# Editing a nanobody against reductive dehalogenase subunit A

The target is bacterial reductive dehalogenase subunit A, or possibly one domain of it.

Target sequence: MTVTRFQDFPLADRDREWDGDSAEQRVRKWAGAEDEPNAAYRDAHVWYDGEKPENFTSYKLLFADVIGGELKAVPRAVMAAGNVMQGGRGGVDLPPGDIDRVKNHLARYYQKMGETAPWDR

Starting nanobody (both chains are numbered sequentially): QVQLQESGGGLVEAGGSLRLSCLGSGLISSLLIMGWFRQAPGKEREFVASIFIDTGITNYADSVKGRFTISRDNAKNTVYLQMSSLKPEDTAVYYCAGLDEKNTEVWGQGTQVTVSS

Here is the predicted structure of the unmutated complex.
Amino acid sequence: MTVTRFQDFPLADRDREWDGDSAEQRVRKWAGAEDEPNAAYRDAHVWYDGEKPENFTSYKLLFADVIGGELKAVPRAVMAAGNVMQGGRGGVDLPPGDIDRVKNHLARYYQKMGETAPWDR
Amino acid sequence: QVQLQESGGGLVEAGGSLRLSCLGSGLISSLLIMGWFRQAPGKEREFVASIFIDTGITNYADSVKGRFTISRDNAKNTVYLQMSSLKPEDTAVYYCAGLDEKNTEVWGQGTQVTVSS
Repeated sequence: MTVTRFQDFPLADRDREWDGDSAEQRVRKWAGAEDEPNAAYRDAHVWYDGEKPENFTSYKLLFADVIGGELKAVPRAVMAAGNVMQGGRGGVDLPPGDIDRVKNHLARYYQKMGETAPWDR
Repeated sequence: QVQLQESGGGLVEAGGSLRLSCLGSGLISSLLIMGWFRQAPGKEREFVASIFIDTGITNYADSVKGRFTISRDNAKNTVYLQMSSLKPEDTAVYYCAGLDEKNTEVWGQGTQVTVSS
């Protein structure tokens, strides 16, 4: 797994409902990635399997949606991902160096939302 | 979409044990991770334990380490929480939750666990 770089996407409204299936379809179309994944599609996820970058199933923890034609980080999606990273110290299926980078990536969006990530509380 | 149903809650004496079950209506193998959360009256919901469905790697809150064990049985489409050495502080509604690979959450309705002293 490889952690994607933080891109500082604008935030969607805090109360926007999150549906990963619908968001993925909009992101796929927006990115021009309907036939195969590309960098724009990858950037909407927290991590991906760098050994199989051509497979859509290699991309995990989608956190962004296309709203008004613009890619935005969705607060509820960020918090959904943050919940599963709690308590994770080598207990998640990531290389040890990637665990800290995933947490740092998510924590920057928590800070943008005016929140503290669960592992920093 | 998978739907989750908890069972196994109840009243137990301190020091006792309970096993919670979380049954999926669709295949839990379609989920990335499943876990248990709990909420005591007047408190925020807190993480208890999680398990990655494919690998079986587990994570626990510090407050339950050594006392609680999460496991899965993909053939029965079920995740379990074995609770032992229960304390009154463990009293809460326990929620099963899952997250798919597209980061969509699914939650059960909760099951009450009450630990009497």

All structures and changes in binding here come from computation, not measurement.

## 1. Position 33

Nanobody Ile33, in CDR1, rests against target Val84. Is changing isoleucine 33 to aspartate predicted to give a stronger binder, a weaker binder or no change?

Result: A weaker predicted binder, with no reliable placement on the target. A charge probably suits the nonpolar valine poorly.

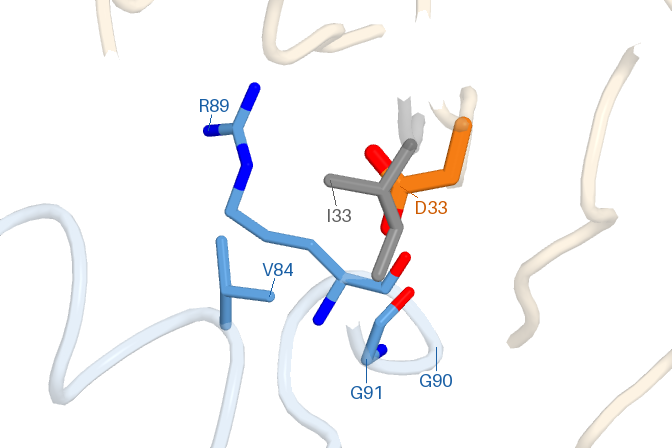
Isoleucine 33 to aspartate near target Val84, with the old side chain gray, the new one orange and target residues blue. Only one of the repeated predictions is pictured each time, with dashes for its possible hydrogen bonds; the text follows the consensus of the predictions, so the two can differ.

## 2. Positions 32 and 58

Leu32 in CDR1 grazes target Leu61, while Thr58 in CDR2 has no steady partner. What is the verdict on leucine 32 to isoleucine plus threonine 58 to isoleucine?

Result: Predicted to be detrimental. The binding geometry becomes uncertain, and neither edit can be blamed alone.

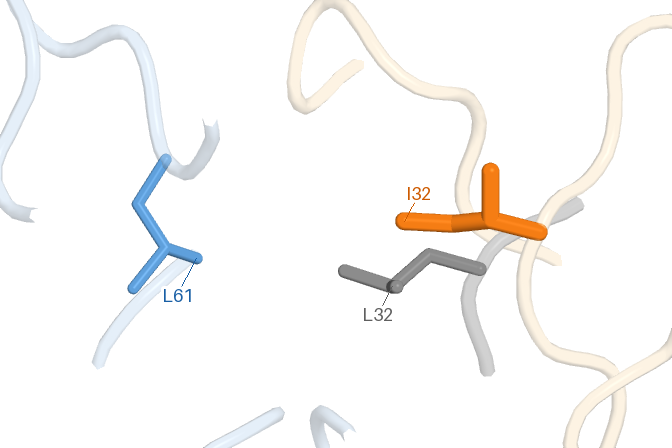
Leucine 32 to isoleucine beside target Leu61.

## 3. Positions 32 and 33

These CDR1 neighbors meet target Leu61 (lightly) and Val84, respectively. How should leucine 32 to tyrosine with isoleucine 33 to proline affect engagement?

Result: Probably weaker engagement, with no trustworthy pose. Added bulk or a constrained backbone could be responsible.

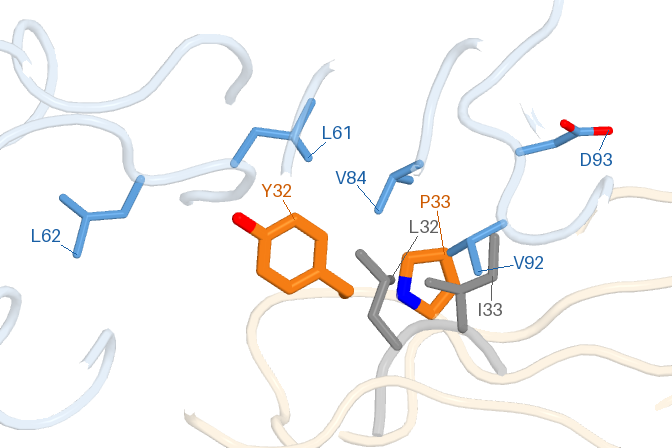
Leucine 32 to tyrosine and isoleucine 33 to proline near target Leu61 and Val84.

## 4. Position 52

Phe52 in CDR2 only brushes target Asp93. Which way does binding move with phenylalanine 52 to valine?

Result: Downward, in the prediction, and the pose is unresolved. So faint a contact does not explain the loss.

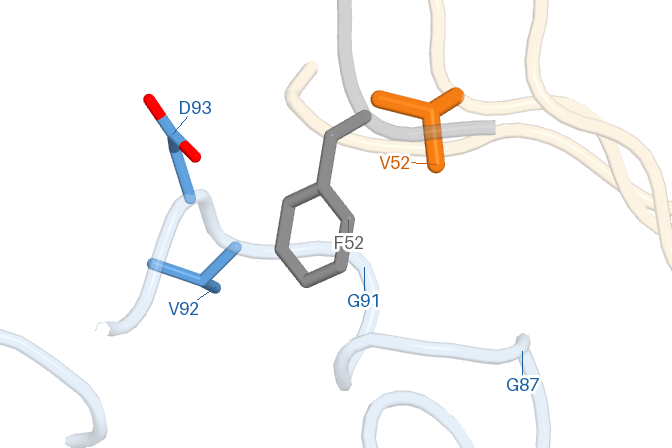
Phenylalanine 52 to valine near target Val92 and Asp93.

## 5. Position 103

Asn103 in CDR3 touches target Leu61 and hydrogen-bonds to the backbones of Leu62 and Ala77, while its own backbone bonds to target Trp18. Does asparagine 103 to phenylalanine make a stronger, weaker or unchanged binder?

Result: A weaker binder is predicted, without a dependable pose. The ring cannot replace those side-chain hydrogen bonds and is probably too large.

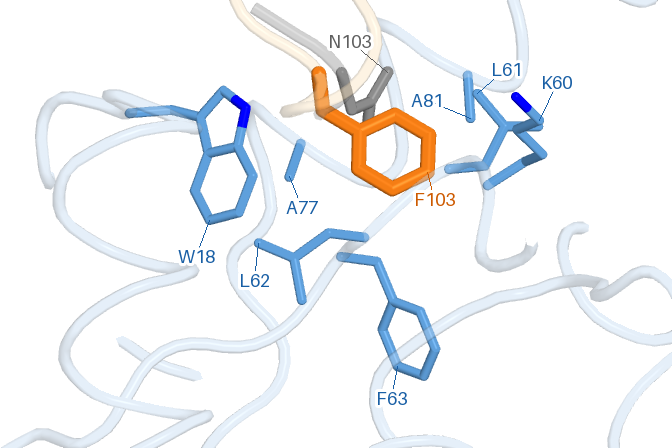
Asparagine 103 to phenylalanine, laid onto the earlier pose, among target Trp18, Leu62 and Ala77.

## 6. Positions 57 and 100

Ile57 in CDR2 lies against target Gly91, and Asp100 in CDR3 sits near the like charge of target Asp21. What is the verdict on isoleucine 57 to leucine plus aspartate 100 to valine?

Result: Detrimental, as modelled, with no clear docking. Any relief from charge repulsion appears outweighed, though the edits cannot be separated.

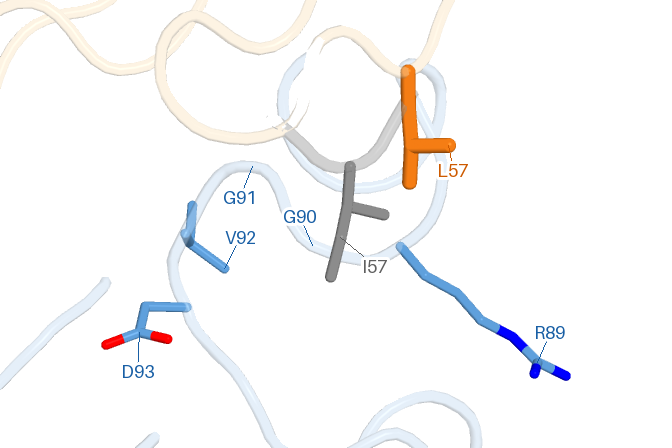
Isoleucine 57 to leucine near target Gly91 and Val92.

## 7. Position 52

What does phenylalanine 52 to asparagine, a polar residue at the slight contact with target Asp93, mean for engagement?

Result: Probably weaker engagement. No credible pose emerges to show a hydrogen bond with the aspartate.

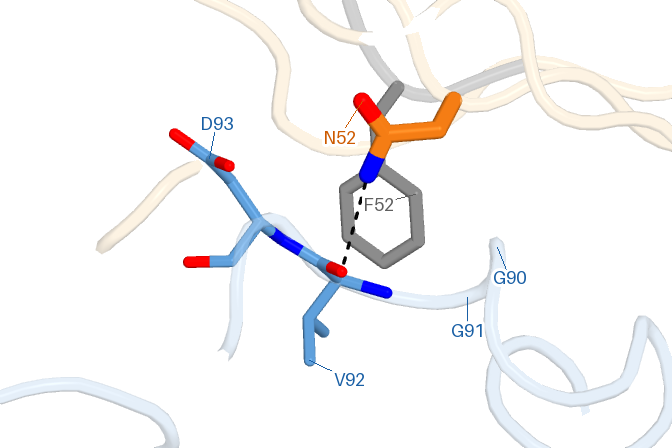
Phenylalanine 52 to asparagine near target Gly91 and Asp93.

## 8. Position 52

Phenylalanine 52 to isoleucine keeps a sizable nonpolar group near target Asp93. In which direction does binding go?

Result: Predicted binding deteriorates, and placement is again uncertain. Hydrophobicity alone seems insufficient.

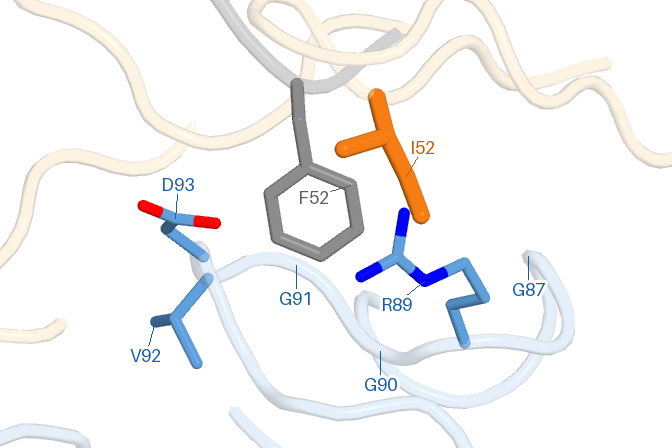
Phenylalanine 52 to isoleucine near target Gly91, Val92 and Asp93.

## 9. Position 52

Phenylalanine 52 to tryptophan enlarges the ring that skims target Asp93. Stronger, weaker or no change?

Result: Weaker by prediction, with no settled pose. Smaller and larger replacements both lose, suggesting that phenylalanine's particular shape matters.

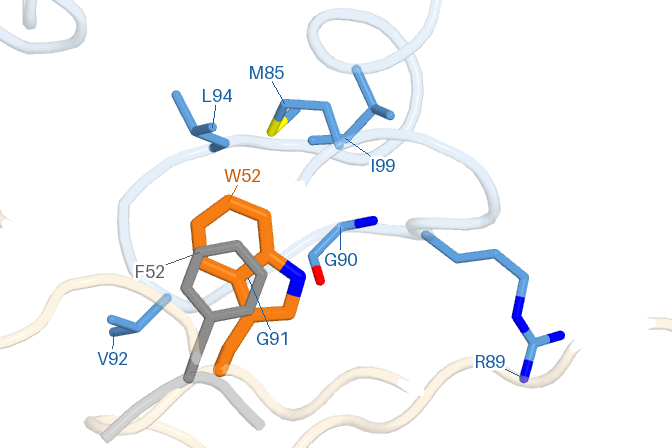
Phenylalanine 52 to tryptophan near target Met85, Leu94 and Ile99.

## 10. Position 101

Glu101 in CDR3 leans on target Lys60 and forms a salt bridge with it. What is the verdict on glutamate 101 to glutamine?

Result: Predicted to be beneficial, and this variant becomes the current lead. Gln101 stays against Lys60 and hydrogen-bonds to it. The salt bridge appears dispensable, though the contacts do not explain the gain.

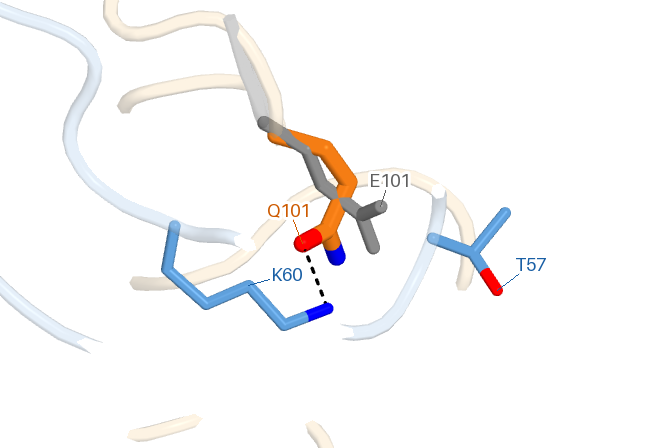
Glutamate 101 to glutamine beside target Thr57 and Lys60.

## 11. Position 32

In the current lead, Leu32 nestles against target Lys60 and Leu61. What follows for engagement from leucine 32 to tyrosine alone?

Result: Probably much weaker engagement, with no reliable pose. Tyrosine may fit poorly in the space leucine fills.

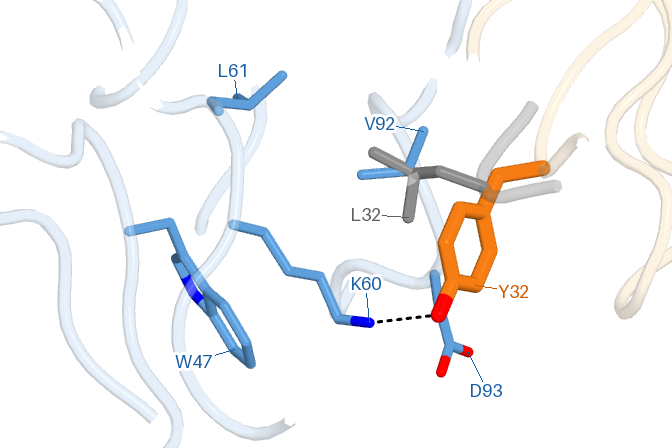
Leucine 32 to tyrosine near target Trp47, Lys60 and Leu61.

## 12. Position 101

Gln101 touches and hydrogen-bonds to target Lys60. Which way does glutamine 101 to proline send binding?

Result: Downward, as computed. Pro101 gains a backbone hydrogen bond with target Leu61, which apparently does not make up for losing the Lys60 contacts.

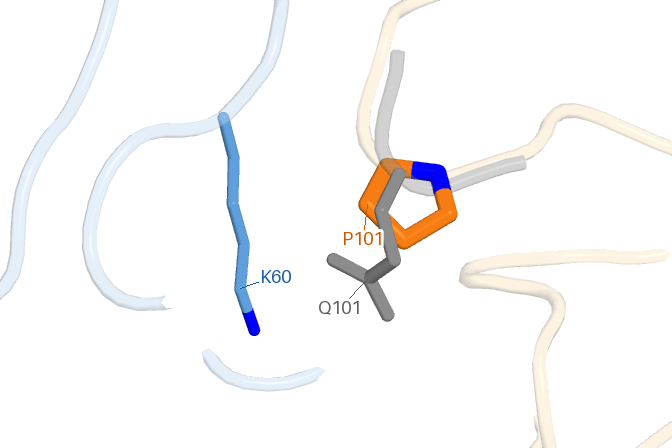
Glutamine 101 to proline beside target Lys60.

## 13. Positions 101 and 103

Gln101 holds target Lys60, while Asn103 contacts target Trp18, Leu61, Leu62 and Ala77. Is glutamine 101 to proline with asparagine 103 to serine stronger, weaker or unchanged?

Result: A stronger predicted binder, and both edits enter the current lead. Pro101 touches Lys60 and pairs its backbone with those of Leu61 and Leu62. Ser103 keeps the hydrogen bonds to Trp18 and Leu62 and fits against Trp18 and Ala77. Elsewhere, nanobody Ile33 moves from target Val84 to Met85, and nanobody Thr104 loses its bond to target Gly20.

Proline alone lost ground, so the smaller serine may let the stiffened loop settle against the target's backbone. Serine is untested without proline.

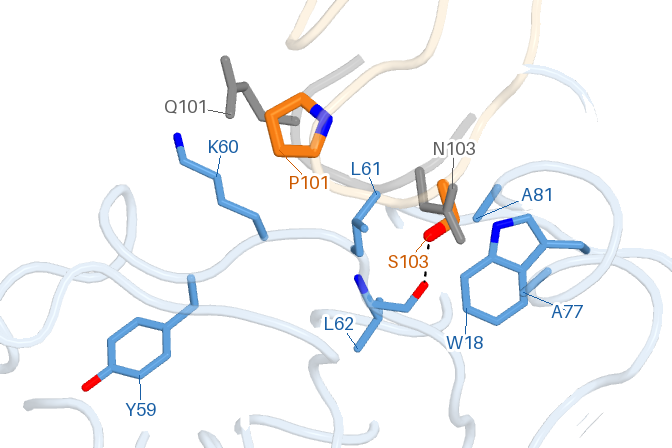
Glutamine 101 to proline and asparagine 103 to serine near target Trp18, Lys60, Leu61 and Leu62.

## 14. Position 58

Thr58 makes only glancing contact with target Gly91. What is the verdict on threonine 58 to leucine?

Result: Predicted to be about neutral, so the current lead stays. Leu58 finds no steady partner, suggesting this side chain contributes little.

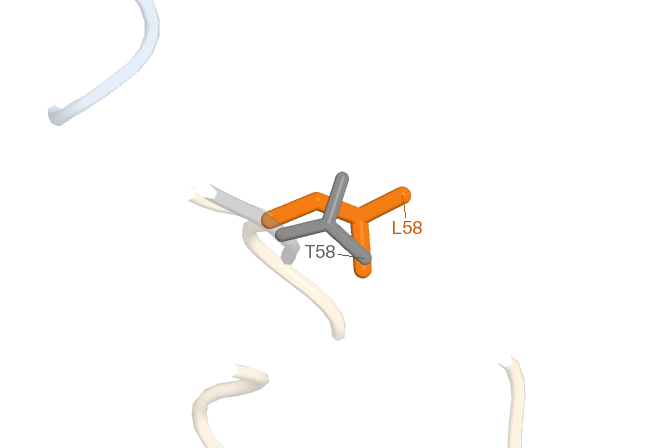
Threonine 58 to leucine, with no target residue close enough to draw.

## 15. Position 33

Ile33 now sits against target Met85. How should isoleucine 33 to glutamine affect engagement?

Result: Probably much weaker engagement. Gln33 touches target Val84 and hydrogen-bonds to its backbone, but the pose shifts. Nanobody Leu32 leaves target Trp47, and nanobody Phe52 leaves target Ile99. As with aspartate, polarity seems ill suited to this patch.

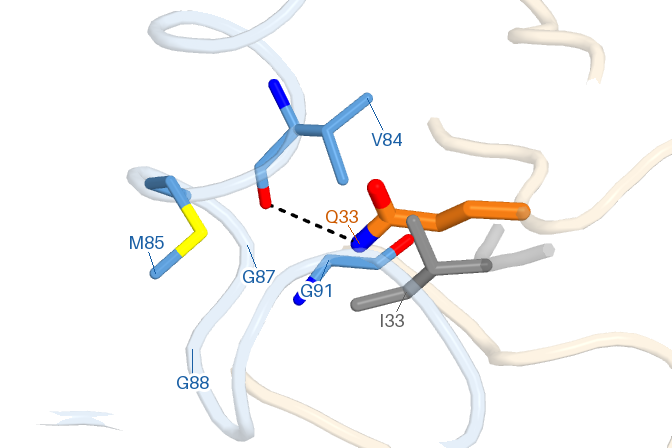
Isoleucine 33 to glutamine near target Val84 and Met85.

## 16. Position 102

Lys102 in CDR3 forms a salt bridge with target Asp21, lies along Gly20 and Glu24, and bonds through its backbone to Trp18. Where does binding go with lysine 102 to phenylalanine?

Result: Sharply downward, in the model. Phe102 keeps the backbone bond and touches target Gly20, Asp21, Glu24 and Leu62, but the salt bridge is gone. This acidic patch likely needs a positive charge more than extra packing.

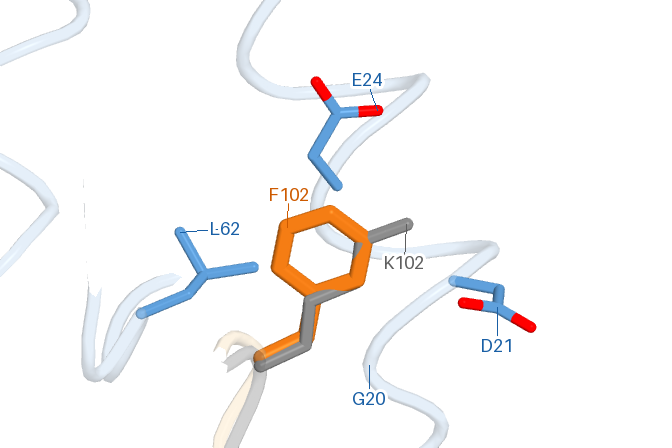
Lysine 102 to phenylalanine among target Gly20, Asp21, Glu24 and Leu62.

## 17. Position 99

Leu99 in CDR3 sits among target Leu61, Ala81, Val84 and Met85. Is leucine 99 to methionine stronger, weaker or unchanged?

Result: Predicted to be far weaker, with no convincing pose. The nonpolar hollow may prefer branched leucine to a longer, more flexible chain.

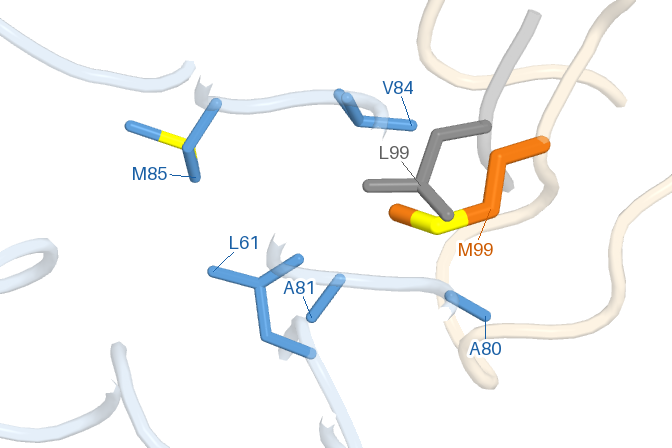
Leucine 99 to methionine among target Leu61, Ala81, Val84 and Met85.

## 18. Positions 52 and 57

In the current lead, Phe52 contacts target Ile99 and Ile57 contacts target Leu94. What is the verdict on phenylalanine 52 to glutamate plus isoleucine 57 to leucine?

Result: Strongly detrimental by prediction, leaving the pose in doubt. A charge beside nonpolar Ile99 is a plausible cause, but neither edit is isolated.

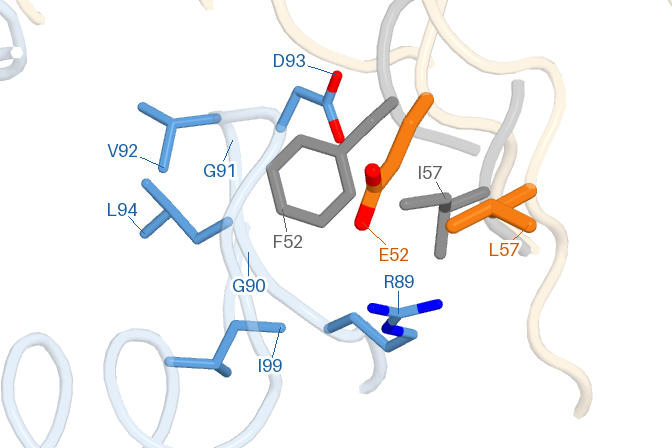
Phenylalanine 52 to glutamate and isoleucine 57 to leucine near target Leu94 and Ile99.

## 19. Position 59

Asn59 in CDR2 touches target Gly88 and hydrogen-bonds to its backbone. What does asparagine 59 to leucine mean for engagement?

Result: Probably stronger engagement, and the edit joins the current lead. Leu59 trades the hydrogen bond for contact with target Met85, Gly87, Gly88 and Arg89. Nanobody Ile33 and Phe47 gain target Val84, while nanobody Leu99 loses target Leu61 and Met85. Covering the methionine and the glycine-rich loop likely outweighs the lost bond.

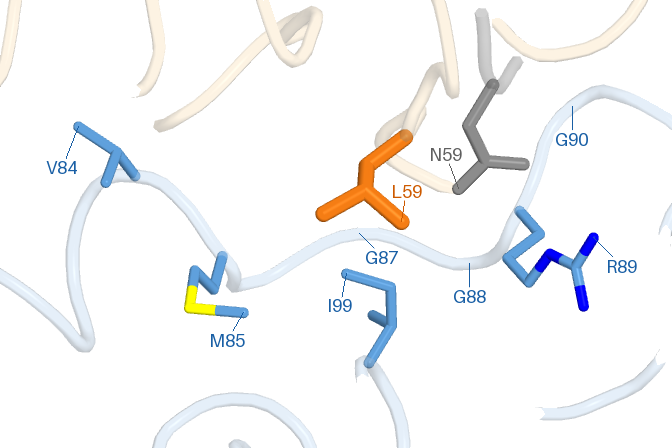
Asparagine 59 to leucine near target Met85, Gly87, Gly88 and Arg89.

## What does this target want from a binder?

Variant 19 is the best overall, with a confidently modelled interface and far better predicted binding than the start. It carries glutamate 101 to proline, asparagine 103 to serine and asparagine 59 to leucine.

Final nanobody: QVQLQESGGGLVEAGGSLRLSCLGSGLISSLLIMGWFRQAPGKEREFVASIFIDTGITLYADSVKGRFTISRDNAKNTVYLQMSSLKPEDTAVYYCAGLDPKSTEVWGQGTQVTVSS

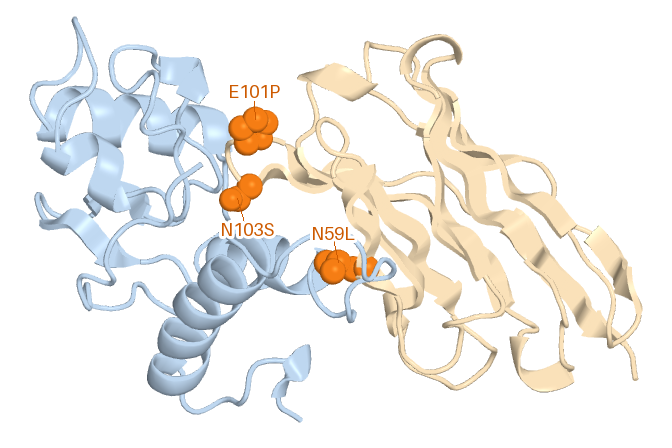
The final complex, with the target pale blue, the nanobody pale orange and side chains that differ from the start as orange spheres.

The predictions favor well-fitted nonpolar side chains over the target's hydrophobic surface. Nanobody Ile33, Leu99 and framework residues Phe37 and Phe47 gather around target Val84, and Leu32 meets target Leu61. In CDR2, Phe52 covers target Trp47, Met85 and Ile99, Ile57 reaches target Leu94, and Leu59 lines the glycine-rich loop.

In CDR3, they favor Pro101 together with a small, polar Ser103, bonding to the target's backbone at Leu61 and Leu62. Between them, positively charged Lys102 pairs with target Asp21.

They disfavor polar residues at nanobody position 33, tyrosine at 32, phenylalanine at 102 or 103, proline at 101 while Asn103 remains, and every tested replacement of Phe52. Even methionine for Leu99 is costly, so shape appears to matter as much as chemical class.